# Designing a minibinder for a CREG-like beta-barrel protein

The target was a CREG-like beta-barrel domain-containing protein from Pseudoalteromonas.

Target sequence: MRDQALIEAKNQLHSSSVAVLSTHSQTLVGYPFGSTVQFVCNDDNNVYLFISDIAQHAKNLTANSALSLTVFNQTSDDDPQTARLTLVGDATKLTKIQSAPYLNAFVEKYPTAQEYMTLKDFNMWRISIVRARFIAGFGKIFWLEKNEWYTQTQLAQFDSTAD

Starting minibinder: MEVLIFIPVDEGYDEEEAKLYIERVSKFLKKNYGLDIFKKGDLSLVWVPDEKYDEVIEKLKKVSNDFEKERNEYFKKENQ

All structures here were modeled, and the effects on binding are computed estimates that have not been tested in the lab.

## Around the target's Q56 and K59

The first design, carrying D10E and L43K, showed improved predicted binding to the target. In a binder loop, D10 had made a hydrogen bond to the target's Q56. Glutamate keeps the charge but reaches one carbon further, and E10 lay against Q56 while bonding to its backbone.

On the binder's strand 3, L43 had only grazed the target's E115, whereas K43 rested against the target's Y116. Lysine plausibly suits this spot, with a long stem to lay on an aromatic ring and a positive tip near an acidic neighbor. Binder L45 lost its contact with target L119. The gain could not be divided between the replacements, and both were carried forward in the new parent, the best design so far and the base for the next.

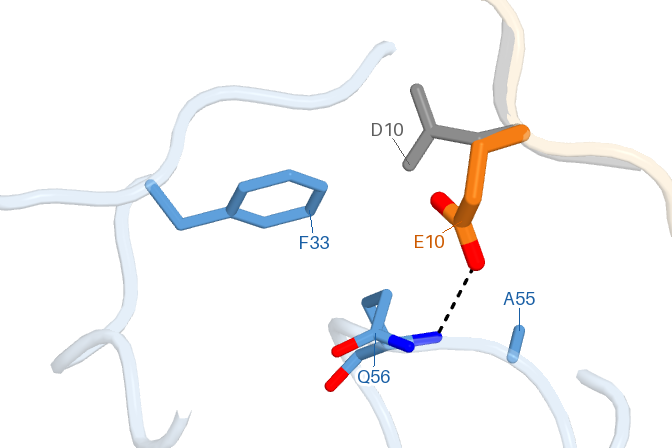
D10E beside target residues F33, A55 and Q56, with the old side chain in gray, the new one in orange and the target's residues in blue. These views use one predicted model apiece and draw its polar contacts as dashes; the text counts only contacts that most of the models share.

Consider next K61V with K76R, both on the binder's helix 2. Relative to the parent, predicted affinity was lowered. K61 had lain against the target's D53 and K59, with a backbone hydrogen bond to K59. The shorter V61 still touched K59 but lost the bond and the contact with D53. At position 76, lysine had made no lasting contact, and arginine merely brushed target L28. Removing a positive side chain from beside the acidic D53 seems the likelier cause, though neither replacement was tested alone. The parent stayed.

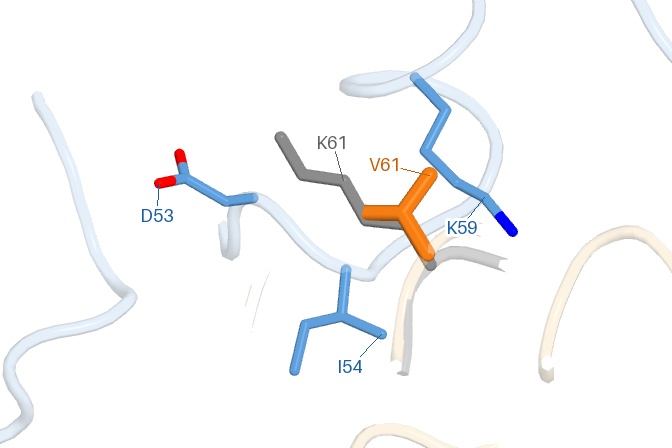
K61V with target residues D53, I54 and K59.

## Strand 1 and the loop before strand 3

The pairing of I5H and F6G was predicted to reduce affinity sharply. Both positions sit on the binder's strand 1, which ran alongside the target's loop from L119 to D121. I5 had leaned on D121, while F6 had made a backbone hydrogen bond to D121 and touched target F122.

The variant could not be placed on the target with confidence, so there were no new contacts to read. Isoleucine and phenylalanine both favor strands, and glycine makes a backbone much more flexible, so the pair may have unsettled this part of the binder. It was not kept.

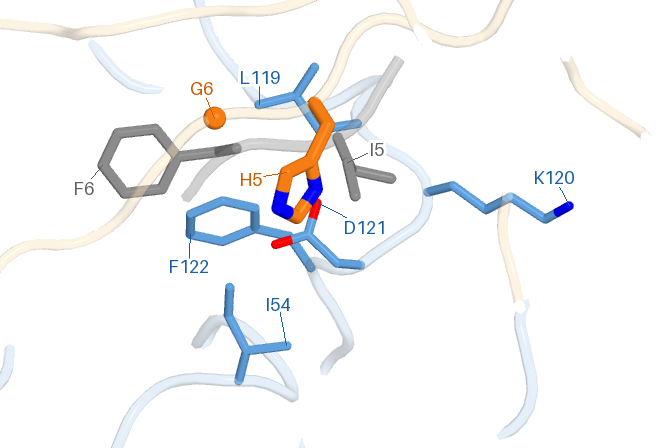
I5H and F6G with target residues I54, L119, K120, D121 and F122.

The thing to know about D42P is that it strengthened the predicted interaction. This binder loop position had no persistent contact with the target as either aspartate or proline, and elsewhere binder N72 lost its contact with target L28. The contacts do not explain the gain. Proline restricts the backbone and might have steadied the loop leading into K43, but that is conjecture. D42P joined the parent.

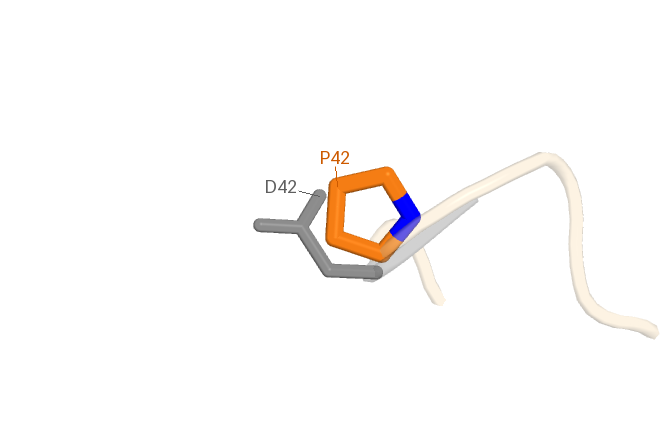
D42P, with no target residue close enough to be drawn.

## Helix 2 and strand 3

With N65Q and E68L, the binder's modeled hold on the target loosened greatly. These residues lie about a turn apart on helix 2. N65 had touched the target's T27 and K59 and hydrogen-bonded to K59, and E68 had rested against T27 and Q56.

No reliable bound arrangement emerged for the variant. This patch of the target is polar, so leucine may have been a poor substitute for a carboxylate, and the longer glutamine may have overshot K59. Either could have been responsible, and both were dropped.

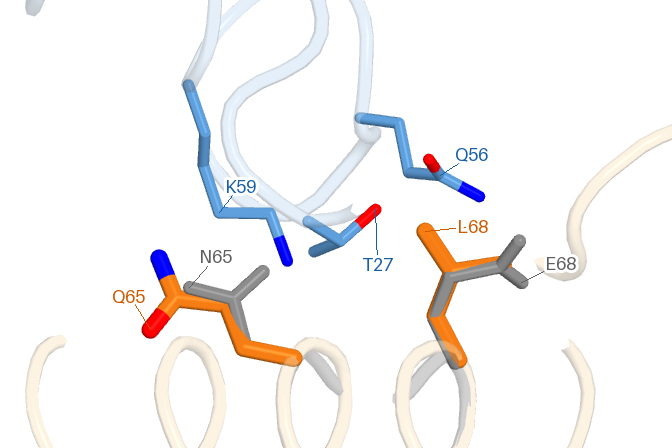
N65Q and E68L, laid onto the earlier design's pose, with target residues T27, Q56 and K59.

Following Y53F, predicted binding was essentially unaltered. The binder's Y53, on helix 2, had lain against the target's K120 and hydrogen-bonded to its backbone. Phenylalanine, which lacks the hydroxyl, kept the packing and gave up the bond. That suggests the bond added little, while a ring against the lysine's hydrocarbon stem was enough. With nothing gained, the parent kept tyrosine.

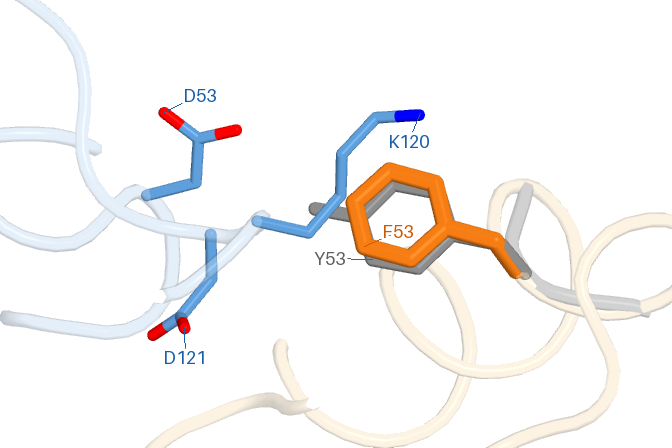
Binder replacement Y53F with target residues D53, K120 and D121.

The K43L variant, which restored the starting residue, showed reduced predicted binding. In the current parent, K43 formed a salt bridge with the target's E115 as well as resting on Y116. Leucine held on to neither, and the return of binder L45's contact with target L119 did not make up the difference. Because this replacement came alone, it was direct evidence for lysine over leucine here, probably owing to its reach and charge. K43 stayed.

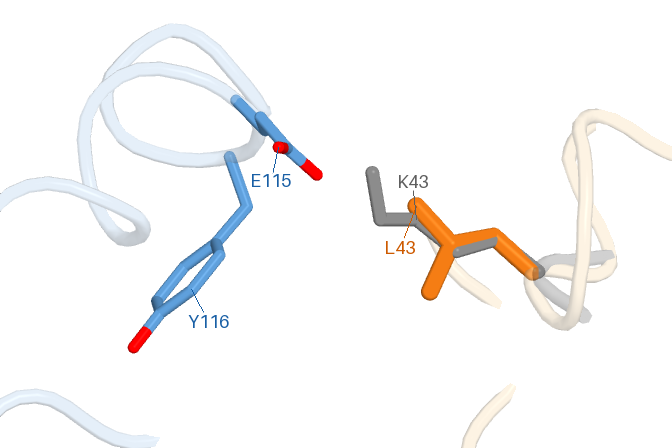
K43L with target residues E115 and Y116.

## Along the target's L119–D121 loop

Now take F6Y together with Y53E. Predicted affinity fell far below the parent's. On binder strand 1, Y6 did what F6 had done, touching target L119 and F122 and keeping the backbone bond to D121. Binder E53 still touched target K120 but no longer bonded to its backbone. Other contacts shifted too: binder I57 moved from target I54 to D121, K43 came off Y116, and L45 regained L119.

Since Y53F had shed the same bond at no evident cost, that loss is an unlikely explanation. Trading a ring for a negative charge near the target's acidic D53 and D121 may have mattered more, although the added hydroxyl at position 6 cannot be excluded. The parent was retained.

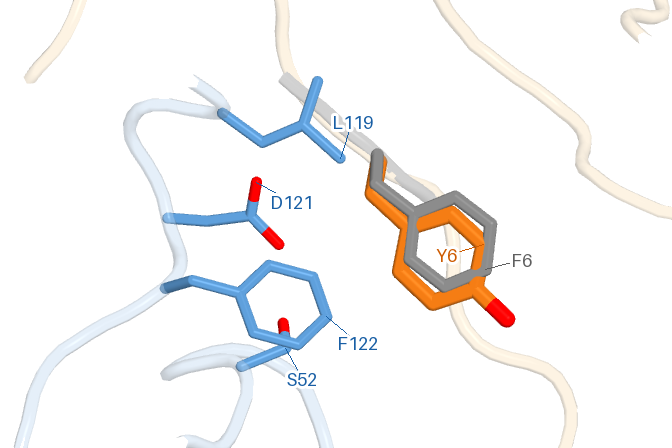
F6Y with target residues S52, L119, D121 and F122.

On its own, I5E was a strongly affinity-reducing change in the prediction. The binder's I5 had rested against the target's D121, and with glutamate there the complex had no dependable pose. An acid beside D121 could be repelled, and it would also remove a hydrophobic residue that may support strand 1. The latter reading would fit the earlier design containing I5H as well. Isoleucine remained.

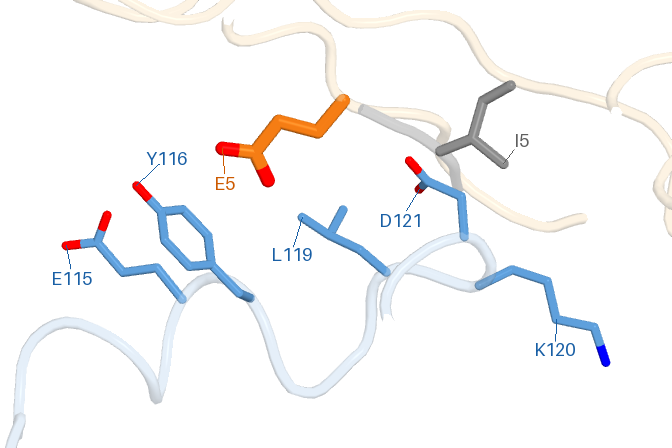
I5E, laid onto the earlier design's pose, with target residues E115, Y116, L119, K120 and D121.

Combining L4V with E68N greatly weakened the predicted interaction. On strand 1, binder L4 had packed against target L119 and made a backbone-to-backbone hydrogen bond with K120. On helix 2, binder E68 had touched target T27 and Q56. The variant's position on the target was left uncertain. Both replacements shorten a side chain, so each might have fallen short of its partners, but their effects could not be separated. Neither was adopted.

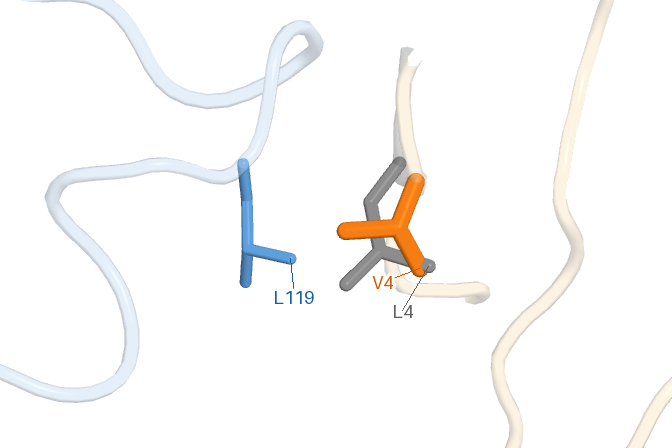
L4V, laid onto the earlier design's pose, with target residue L119.

## Both flanks of the interface

With E10Y and L60Q, the computed grip on the target became much looser. The binder's E10 had touched target Q56 and bonded to its backbone, and L60, on helix 2, had made a hydrophobic contact with target I54. Again, no trustworthy complex was obtained. A bulky ring may not fit where the slender glutamate did, and a polar amide is likely a poorer partner for isoleucine than leucine is. The parent went on unchanged.

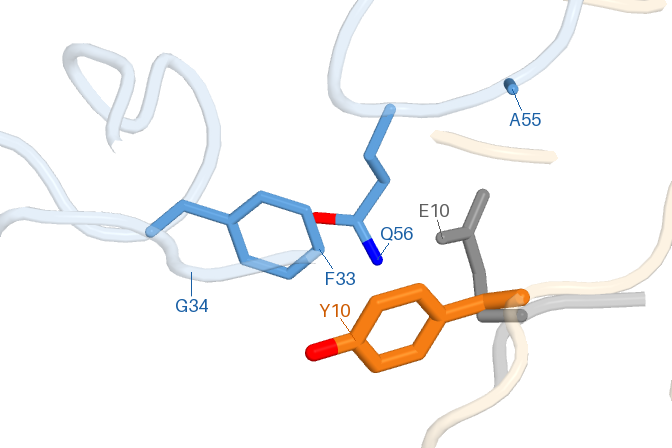
E10Y, laid onto the earlier design's pose, with target residues F33, G34, A55 and Q56.

After K43R and Y53H, predicted binding was greatly reduced. Binder R43 preserved the salt bridge to target E115 but left Y116. Binder H53 stayed against target K120 without the bond to its backbone, and binder D50 gained a salt bridge to K120.

The more telling changes were on strand 1, where L4 lost its backbone bond to K120, I5 lost contact with D121, and F6 lost its backbone bond to D121. The strand appears to have slipped from the target's loop, and an extra salt bridge did not compensate. A smaller, more polar ring at 53 could have contributed, but so could the arginine. Both were set aside.

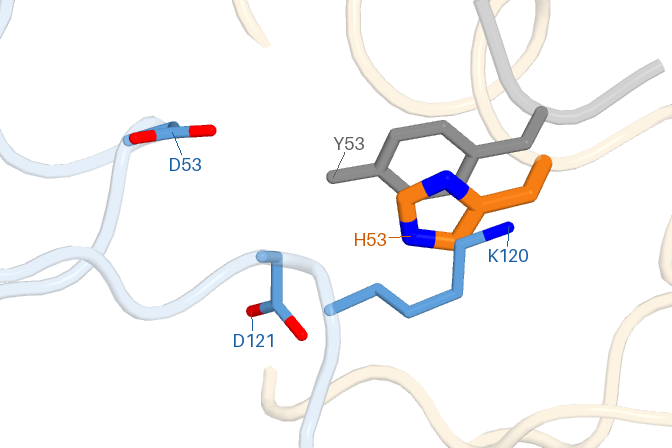
Binder replacement Y53H with target residues D53, K120 and D121.

The E68H variant showed much weaker predicted binding. In place of the helix 2 glutamate that had lain against target T27 and Q56, histidine gave no convincing bound structure. This time position 68 was changed alone, which showed that it was sensitive in its own right. A flexible, acidic side chain may fit this polar patch better than a ring, a reading also consistent with the designs containing E68L and E68N. E68 was kept.

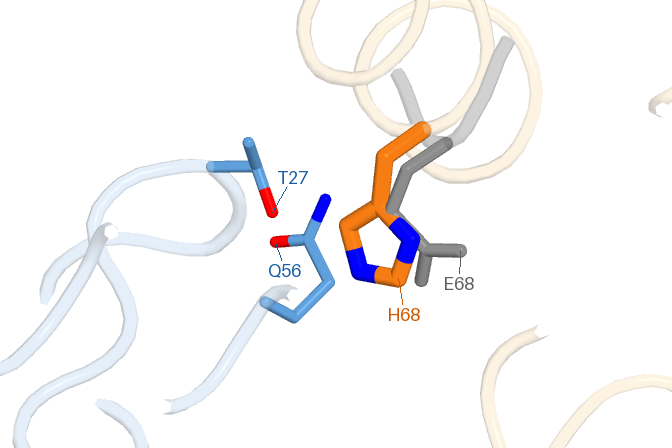
E68H with target residues T27 and Q56.

## The contacts with target D121, K59 and Q56

Consider F6S with N65T. Relative to the parent, predicted affinity was raised. On strand 1, S6 gave up phenylalanine's packing against target L119 and F122, but kept the backbone bond to D121 and added a side-chain hydrogen bond to it. A small hydroxyl is a natural partner for a carboxylate.

On helix 2, T65 retained the hydrogen bond to target K59 without asparagine's packing on T27 and K59. Elsewhere, binder L45 and N72 regained target L119 and L28, respectively, while P8 lost A55 and K43 lost its salt bridge to E115. The new bond to D121 is an appealing explanation, but the gain belongs to the pair. Both entered the parent.

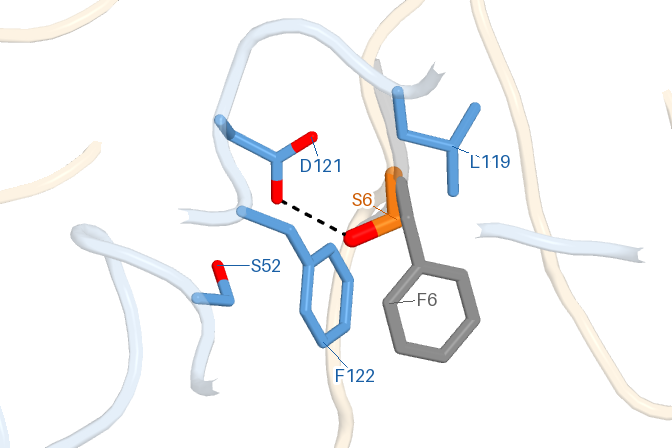
F6S with target residues S52, L119, D121 and F122.

S6F with E10D, a return to the starting residues at both positions, was predicted to reduce affinity. Binder F6 recovered its packing on target L119 and F122 and kept the backbone bond to D121, but serine's additional bond was gone. Binder D10 only skimmed target F33 and Q56, losing glutamate's bond to the Q56 backbone. The P8 contact with A55 and the K43 salt bridge returned, while L45 left L119.

The result fits a preference for these polar contacts over the recovered packing, without showing which position mattered more. S6 and E10 stayed.

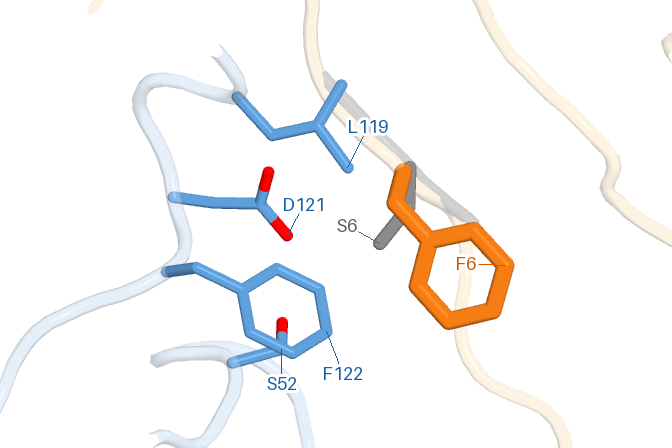
S6F with target residues S52, L119, D121 and F122.

## The whole interface

The best design overall carried F6S, D10E, D42P, L43K and N65T. It was predicted to bind far better than the starting minibinder, and its interface was modeled with confidence.

Final minibinder: MEVLISIPVEEGYDEEEAKLYIERVSKFLKKNYGLDIFKKGPKSLVWVPDEKYDEVIEKLKKVSTDFEKERNEYFKKENQ

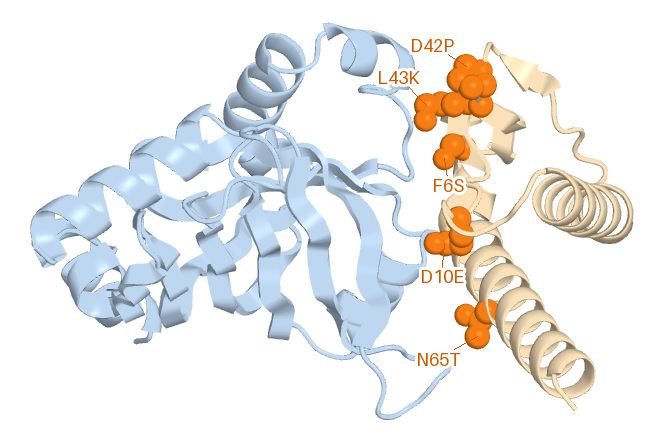
The final complex, with the target in pale blue, the binder in pale orange and the side chains that differ from the start as orange spheres.

The predictions favor a binder whose strand 1 stays against the target's L119–D121 loop, held by backbone hydrogen bonds from positions 4 and 6. The preferred side chains were hydrophobic at 4 and 5, with a small hydroxyl at 6 that could bond to D121. Nearby, tyrosine or phenylalanine at binder position 53 suited target K120, and lysine at 43 suited Y116. Proline was favored at 42, despite making no steady contact.

Across the rest of the site, the best model placed binder P8, I57 and L60 against the hydrophobic I54 and met the target's polar residues with polar ones. Binder E10 and E68 engaged Q56, E11 bonded to T36, K61 lay beside D53, and S64 and T65 bonded to K59. Several of these residues were never varied, or changed only in pairs, so their individual worth is less certain.

The clearest things to avoid, on these predictions, are glutamate at 5, leucine at 43 and histidine at 68. Paired replacements also argue for caution with glycine at 6, a bulky ring at 10, an acid or histidine at 53, a polar residue at 60, and shorter side chains at 4, 61 or 68.